Q: The target is the Mrr-like N-terminal domain-containing restriction system protein from Brevundimonas: MPRGAIDYNRLQQADLTVVAMQIALEHGGAIQTAHLKDLMVQKYRPQGADAQLNANWQENFRQVVGNIISNRRRMQTSMFNLRYADKIRGGFRLTQLGRDFLETVPT

The starting antibody Fv, numbered sequentially along each chain, is: VH: QVQLQQSGPELVKPGASVKISCKASGYTFTDSIMNWVKQRPGQGLEWIGRINIEDGDTNYSEKFKGKATLTADKSSSTAYMHLSSLTSVDSAVYFCARRDIRSPHGLLMDYWGQGTSVTVSS VL: DILLTQSPAILSVSPGERVSLSCRASQSVVFYLHWYQQRTNGSPRPLIKYARILDSGIPSRFSGSGSGTDFTLNINSVESEDIADYFCQQAVSDHDTFGAGTKLELK

Predicted complex (target, then binder):
Amino acid sequence: MPRGAIDYNRLQQADLTVVAMQIALEHGGAIQTAHLKDLMVQKYRPQGADAQLNANWQENFRQVVGNIISNRRRMQTSMFNLRYADKIRGGFRLTQLGRDFLETVPT
Amino acid sequence: QVQLQQSGPELVKPGASVKISCKASGYTFTDSIMNWVKQRPGQGLEWIGRINIEDGDTNYSEKFKGKATLTADKSSSTAYMHLSSLTSVDSAVYFCARRDIRSPHGLLMDYWGQGTSVTVSS
Amino acid sequence: DILLTQSPAILSVSPGERVSLSCRASQSVVFYLHWYQQRTNGSPRPLIKYARILDSGIPSRFSGSGSGTDFTLNINSVESEDIADYFCQQAVSDHDTFGAGTKLELK
Repeated sequence: MPRGAIDYNRLQQADLTVVAMQIALEHGGAIQTAHLKDLMVQKYRPQGADAQLNANWQENFRQVVGNIISNRRRMQTSMFNLRYADKIRGGFRLTQLGRDFLETVPT
Repeated sequence: QVQLQQSGPELVKPGASVKISCKASGYTFTDSIMNWVKQRPGQGLEWIGRINIEDGDTNYSEKFKGKATLTADKSSSTAYMHLSSLTSVDSAVYFCARRDIRSPHGLLMDYWGQGTSVTVSS
Repeated sequence: DILLTQSPAILSVSPGERVSLSCRASQSVVFYLHWYQQRTNGSPRPLIKYARILDSGIPSRFSGSGSGTDFTLNINSVESEDIADYFCQQAVSDHDTFGAGTKLELK
């Protein structure tokens, strides 16, 4: 990232979907949406001087993360459309297919 | 042993329609998404659209909306592409290509038909 | 639609040479980028899936690398059977696109 923090306006849902799945895997294969949002905010939080430039970045970024869960069937890379995850109350759970996919993705 | 067998060459007049078939064998047909791809002579590949075999949901390239219609018959394990109002620019080889929804790499078009040549004569 | 630009358009090489084929995307495709080989009068066949995973049955002289917008297909020692057209294809958006291809020729 050339300016310290990742500019969340340049991220696509496909980029964030794989990260969300990796986080769920680290938490036993399932995660609540609120917990996912907290962890992803910590991962992508602007650092240094960039933290002062965008007063609404966290609220906007949390919305982007929420759209991953709510945008089922919108993209062929959707984890639900690919059958990598199932919706559960308040979050999602990885399927075995999703776990198999993650084994082929670099960490 | 996965195989996609397409129907034979078509020679048609301008303004006619053609229906190309793609018969699948060696796997559970409803576990796939069938894609269709156009290739004009000496040219690259052009995505036309896809059909989810399980639920019949379709998605088309904007260029092919109104030109191509994708259907499938689960009982015969056959996907179809109907091309309407043919003109000389529709002369091409047309491929079907499978995406396997049971694969952890299901976005790959892993098996392709042999291609169907369509020639629109003047 | 996401534009894929392949270079060079034509590549002439001697047997045993190492070659690299380039595919550049107009926006990030993450790693949802596949490489296909098409021999004269043949159907495309997959070579590399998800940017760098060798498809089953493909010789190890083929490899892929890259992520985001810049991708490379390598052949570390070209053989006569490698004479073909090579296409990249992105699968991140709902409208798949292919590059225009690179024609590989032997001198």

How does it sit?

A: All structures and effects here are model predictions, which real binding may not follow. Heavy CDR-H3 sets Pro104 against a target helix bearing Leu97, Asp100 and Phe101, while heavy His105 hydrogen-bonds to target Thr104. Light Phe31 and Tyr50 also lean on Phe101. In a target loop, Gln76 is held by heavy Arg99 and Leu107 and light Ser93, Asp94 and Asp96. This design is the first reference.

Q: What does heavy Leu107Met + light Tyr50Phe do?

A: Predicted affinity falls sharply. Heavy residue 107 trades target Leu82 for Thr77, and heavy His105 loses target Thr104. Light Phe50 still meets target Phe101, so the methionine is the likelier cause, though neither substitution is isolated.

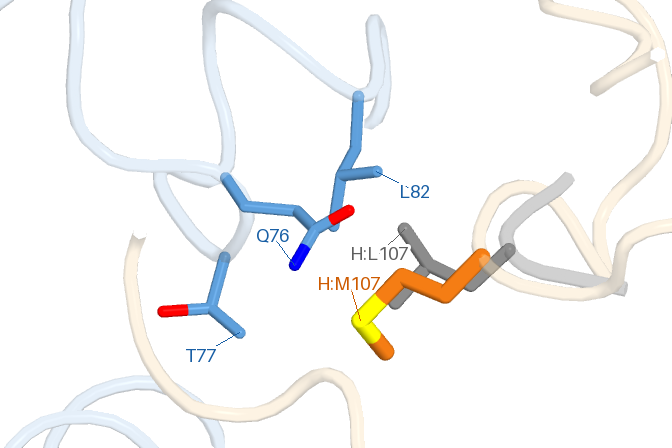
Heavy Leu107Met near target Gln76, Thr77 and Leu82, with the old side chain gray, the new orange and the target blue. In every panel, a dashed line is a polar contact in that particular model; the text follows the consensus of the predictions, so the two can differ.

Q: And light Asp94Lys?

A: Predicted binding is essentially unchanged. The CDR-L3 aspartate hydrogen-bonds to the backbone of target Gln76, whereas lysine only grazes that residue. The bond seems dispensable.

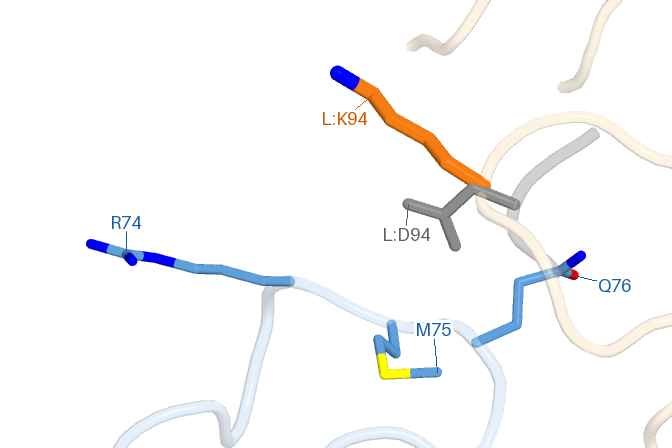
Light Asp94Lys beside target Arg74, Met75 and Gln76.

Q: What about heavy Leu107Val alone?

A: It is expected to be a much weaker binder. Valine keeps target Leu82 but misses Gln76, and the heavy His105 hydrogen bond goes. Leucine's length and shape appear suited to spanning both target residues.

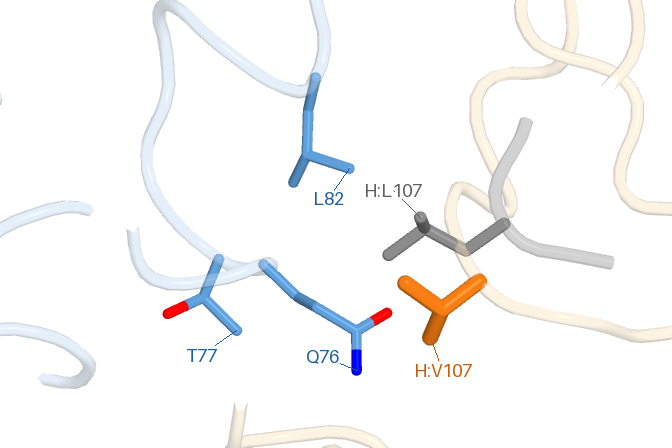
Heavy Leu107Val with target Gln76, Thr77 and Leu82.

Q: How does light Tyr32Arg fare?

A: The predicted effect is strongly negative. Tyrosine in CDR-L1 rests on target Thr77; arginine instead forms a salt bridge with target Asp15. The pose shifts, and heavy Leu107 and light Ser93 lose target Gln76. The new charge pair apparently cannot repay the disruption.

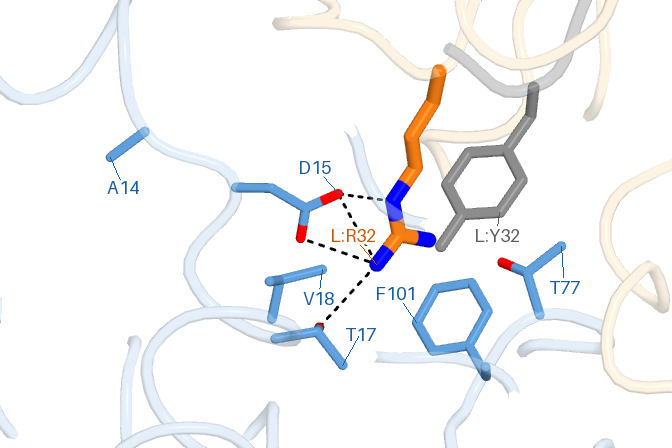
Light Tyr32Arg among target Asp15, Thr77 and Phe101.

Q: Next is heavy Arg102Val + heavy Ser103Thr + light Tyr50Glu.

A: Predicted affinity holds about level. Both heavy positions stay at the fringe of target Leu97. Glutamate gives up most of the tyrosine's contact with target Phe101, but light Tyr32 moves onto that ring, perhaps compensating. The reference stays.

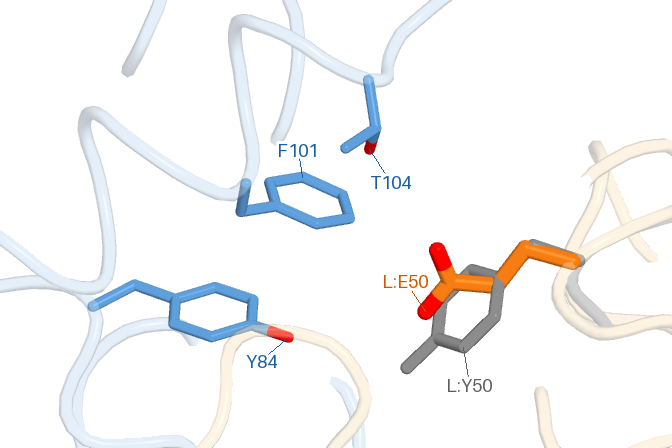
Light Tyr50Glu near target Tyr84, Phe101 and Thr104.

Q: What happens with heavy Ser103Tyr?

A: This variant is predicted to bind far worse. Serine only brushes target Leu97, yet with tyrosine no reliable pose emerges. A bulky ring may crowd the CDR-H3 tip next to heavy Pro104.

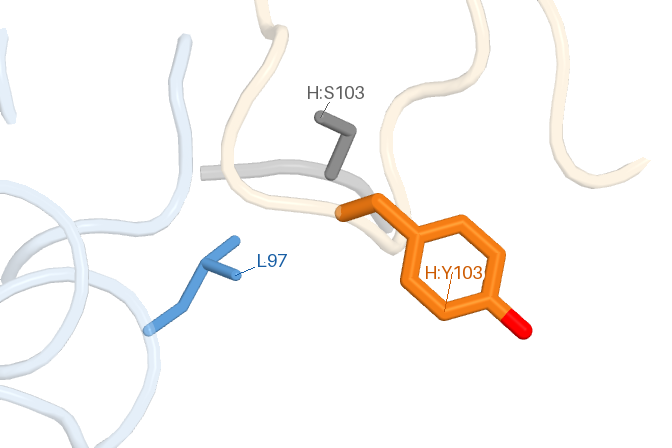
Heavy Ser103Tyr, laid onto the earlier pose, by target Leu97.

Q: And heavy Arg50Ile + light Phe31Ala + light Asp94Ser?

A: Predicted affinity drops steeply, and the complex cannot be placed with confidence. Alanine removes the ring lying against target Val18, Phe101 and Val105, a plausible cost. The other substitutions alter residues beside target Gln76 and may contribute.

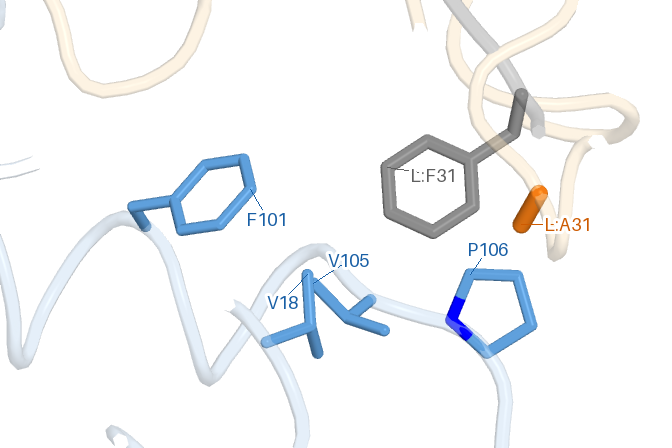
Light Phe31Ala facing target Val18, Phe101, Val105 and Pro106.

Q: What of heavy Arg99Ser + light Phe31Tyr + light Val92Thr?

A: A far weaker binder is expected, with no dependable pose. Serine replaces a hydrogen-bond partner of target Gln76, tyrosine brings a hydroxyl to a hydrophobic patch, and threonine makes the contact with target Thr77 more polar. Their effects cannot be separated.

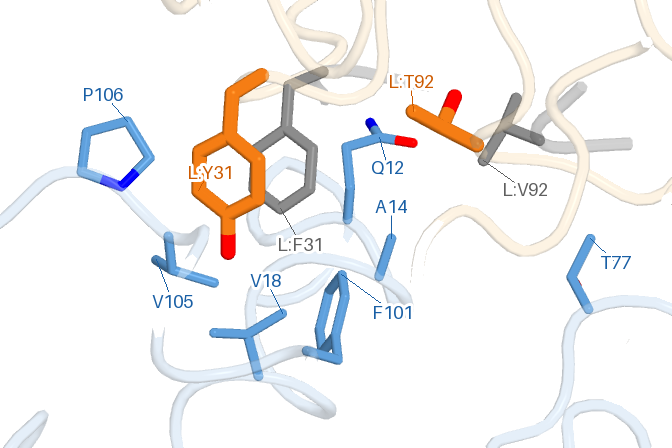
Light Phe31Tyr + light Val92Thr near target Val18, Thr77 and Phe101.

Q: How about heavy Arg50Ile + heavy Ser103Asp?

A: The predicted effect is heavily negative, and the pose is uncertain. The original residues only skim target Gln76 and Leu97, respectively, so lost contacts explain little. Aspartate's charge may sit badly near hydrophobic residues, though Arg50Ile is shared with another unfavorable round.

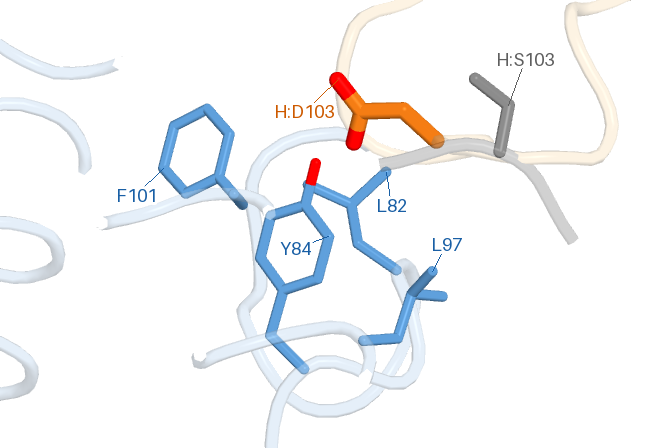
Heavy Ser103Asp, laid onto the earlier pose, near target Leu82, Tyr84, Leu97 and Phe101.

Q: What follows from heavy His105Tyr + light Arg52Thr + light Asp96Tyr?

A: Binding is predicted to be much worse. Heavy Tyr105 touches target Thr104 without histidine's hydrogen bond, and light Tyr96 loses aspartate's bond to target Gln76. Light residue 52 remains marginal to target Pro106. The large rings seem poor replacements for compact polar partners.

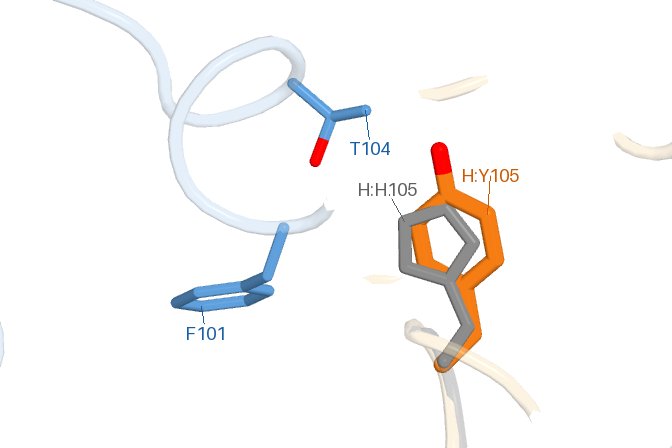
Heavy His105Tyr beside target Phe101 and Thr104.

Q: And light Ser28Asp + light Asp96His?

A: Predicted affinity falls a long way. Position 28 gains a contact with target Gln12, but histidine at 96 fails to keep the hydrogen bond to target Gln76, which may matter more.

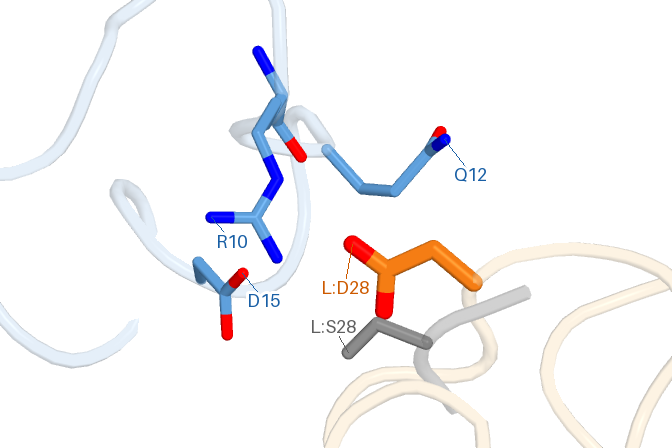
Light Ser28Asp near target Arg10, Gln12 and Asp15.

Q: What does heavy Asp55Asn + heavy Ser103Lys + light Val92Thr give?

A: It is expected to be a considerably weaker binder. Asparagine comes faintly into touch with target Arg73, lysine stays peripheral to target Leu97, and threonine loosens valine's hold on target Thr77. These small changes hardly explain the drop; added positive charge near an arginine-rich surface might contribute.

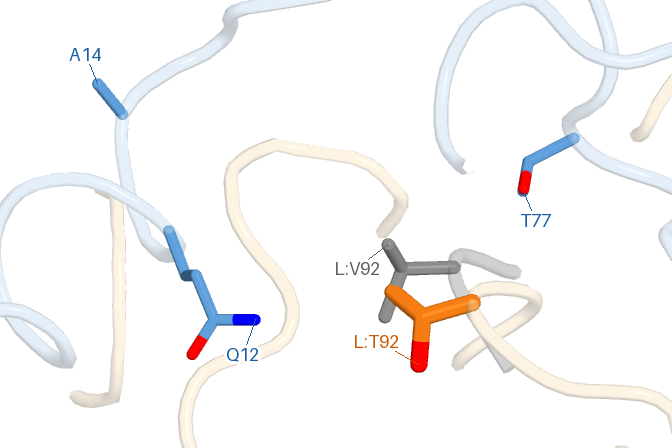
Light Val92Thr with target Gln12, Ala14 and Thr77.

Q: What about heavy Asp57Tyr?

A: Predicted affinity rises. The CDR-H2 aspartate has no lasting contact, whereas tyrosine lies against target Arg74, and heavy Asp55 gains a salt bridge to the same residue. Aromatic rings pair well with arginine, which probably helps recruit this loop. This becomes the reference.

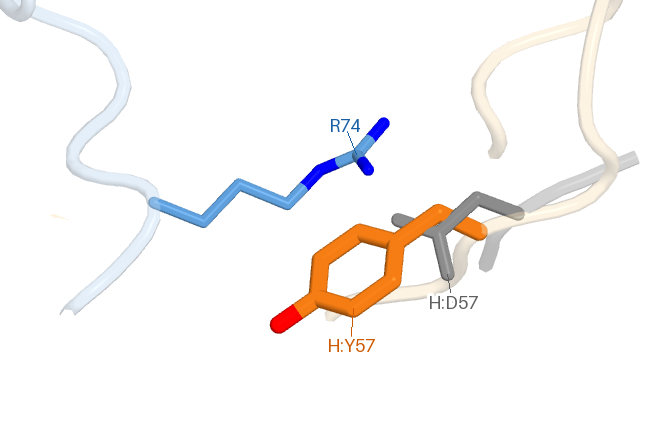
Heavy Asp57Tyr beside target Arg74.

Q: On that background, what does light Tyr50Met + light Asp94Glu + light Asp96His do?

A: The predicted effect is markedly negative. Methionine keeps target Phe101, and histidine does bond to target Gln76 here, but glutamate loses the backbone bond. Heavy Asp55 and Tyr57 also release target Arg74, so the cost may lie partly away from the substitutions.

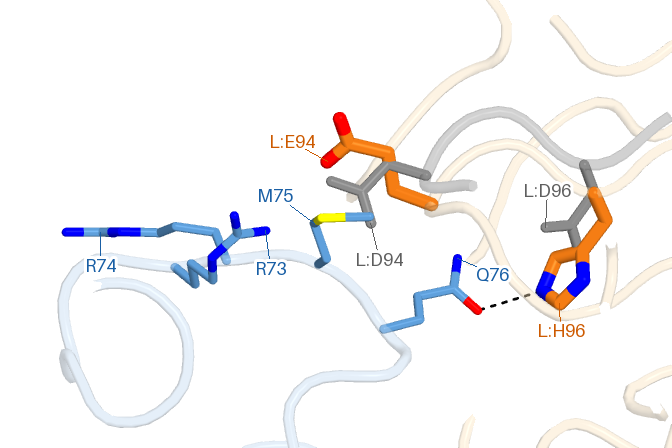
Light Asp94Glu + light Asp96His along target Arg73, Arg74, Met75 and Gln76.

Q: And heavy Pro104Phe + light Ser28His + light Arg52Trp?

A: The design is predicted to bind far worse and has no trustworthy pose. Proline fits against target Leu97, Asp100 and Phe101 while its backbone bonds to Tyr84; phenylalanine could spoil both fit and loop shape. The light substitutions also enlarge residues touching target Gln12 and Pro106, so the cause is unresolved.

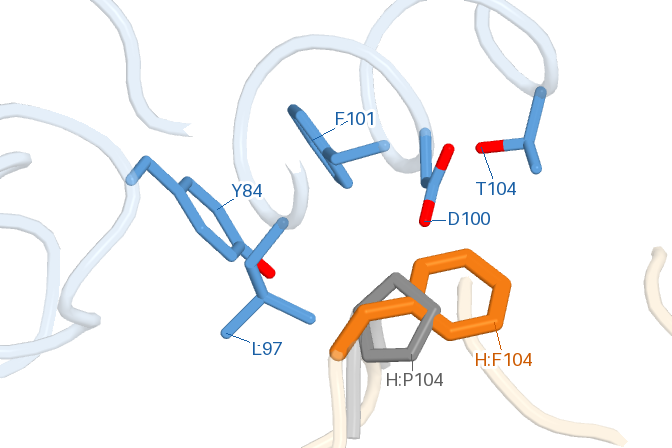
Heavy Pro104Phe among target Tyr84, Leu97, Asp100 and Phe101.

Q: How does light Val30Ile + light Asp96Asn turn out?

A: A stronger binder is expected. Isoleucine keeps valine's contacts with target Ala14 and Asp15, possibly filling the space better. Asparagine preserves the hydrogen bond to target Gln76 without a charge, and heavy Arg50 now bonds there too. Either substitution could be responsible, and both enter the reference.

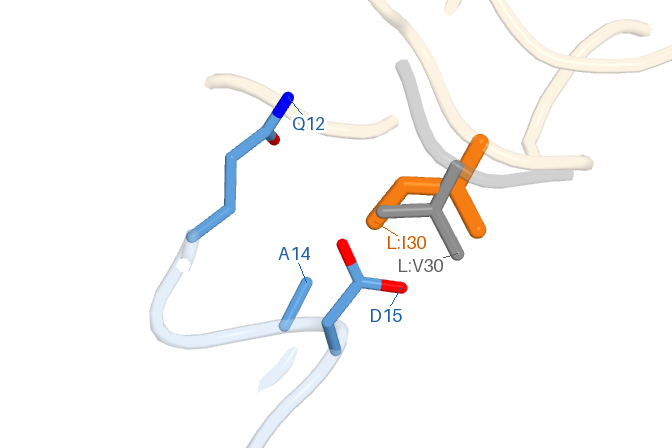
Light Val30Ile by target Gln12, Ala14 and Asp15.

Q: What about heavy Arg99Gln + light Arg52Lys + light His95Pro?

A: The predicted effect is neutral. Heavy residues 99 and 50 lose their bonds to target Gln76, lysine keeps arginine's contact with target Pro106, and position 95 stays clear of the target. Heavy CDR-H2 gains contacts with target Arg73, perhaps offsetting the losses. The reference is unchanged.

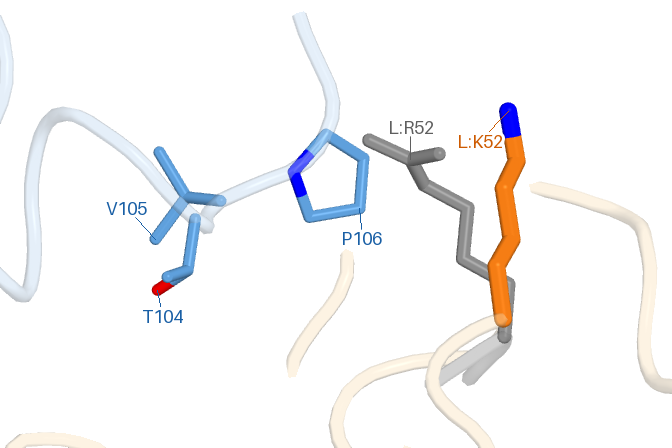
Light Arg52Lys near target Thr104, Val105 and Pro106.

Q: And heavy Arg99Gln + heavy Arg102Thr + light His95Pro?

A: This combination is predicted to bind better. Glutamine again leaves target Gln76, proline makes no steady contact, and threonine, like the arginine before it, only grazes target Arg83 and Leu97. CDR-H2 moves from target Arg74 to Arg73, which forms salt bridges with heavy Glu54 and Asp55. Shedding positive charge may suit this basic surface. The previous round differs at both heavy 102 and light 52, so threonine cannot take sole credit. All three substitutions are kept.

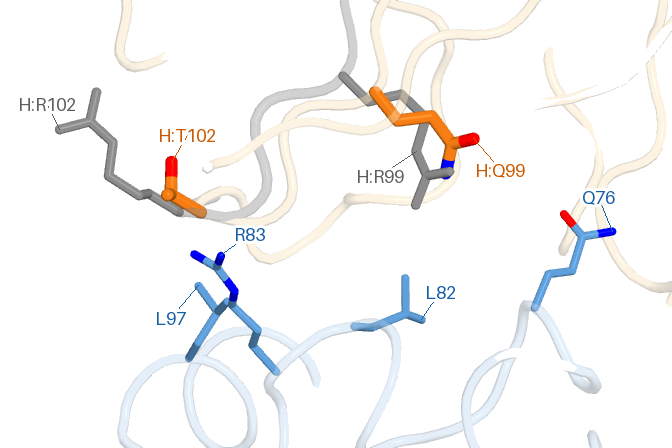
Heavy Arg102Thr + heavy Arg99Gln near target Gln76, Leu82, Arg83 and Leu97.

Q: Which design is best overall?

A: That one, predicted to bind far better than the start, with a confidently modelled interface. It carries heavy Asp57Tyr + Arg99Gln + Arg102Thr and light Val30Ile + His95Pro + Asp96Asn: VH: QVQLQQSGPELVKPGASVKISCKASGYTFTDSIMNWVKQRPGQGLEWIGRINIEDGYTNYSEKFKGKATLTADKSSSTAYMHLSSLTSVDSAVYFCARQDITSPHGLLMDYWGQGTSVTVSS VL: DILLTQSPAILSVSPGERVSLSCRASQSVIFYLHWYQQRTNGSPRPLIKYARILDSGIPSRFSGSGSGTDFTLNINSVESEDIADYFCQQAVSDPNTFGAGTKLELK

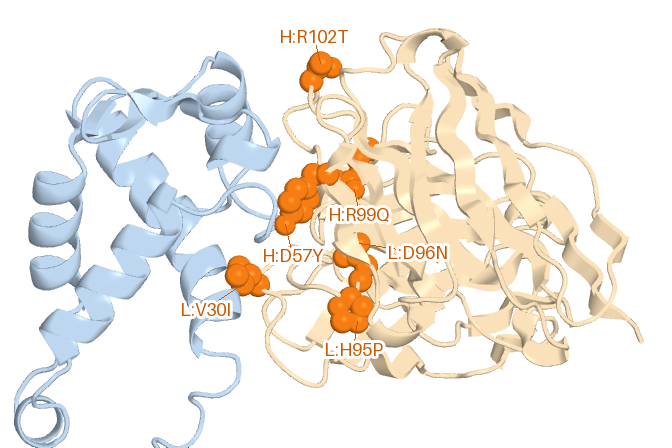
The final complex, with the target pale blue, the binder pale orange and side chains that differ from the start as orange spheres.

Q: What does this target want from a binder?

A: The predictions favor hydrophobic cover around target Phe101, from heavy Pro104 and light Phe31, with heavy His105 bonding to target Thr104. Target Gln76 is best served by leucine at heavy 107 and polar partners such as heavy Arg50 and a compact asparagine at light 96. Light Tyr32 suits target Thr77, and light Ile30 suits Ala14 and Asp15. Target Arg73 and Arg83 favor acidic partners at heavy 31, 54 and 55, with tyrosine at heavy 57 lying against the arginine loop. Heavy 99 and 102 can give up their positive charge, and light 94 tolerates lysine.

The predictions disfavor shortening heavy Leu107, putting arginine at light 32, or placing a large ring at heavy 103. With less certainty, since these come only in combinations, they also argue against rings at light 96, charge at heavy 103, and replacing light Phe31, light Val92, heavy Arg50 or heavy Pro104.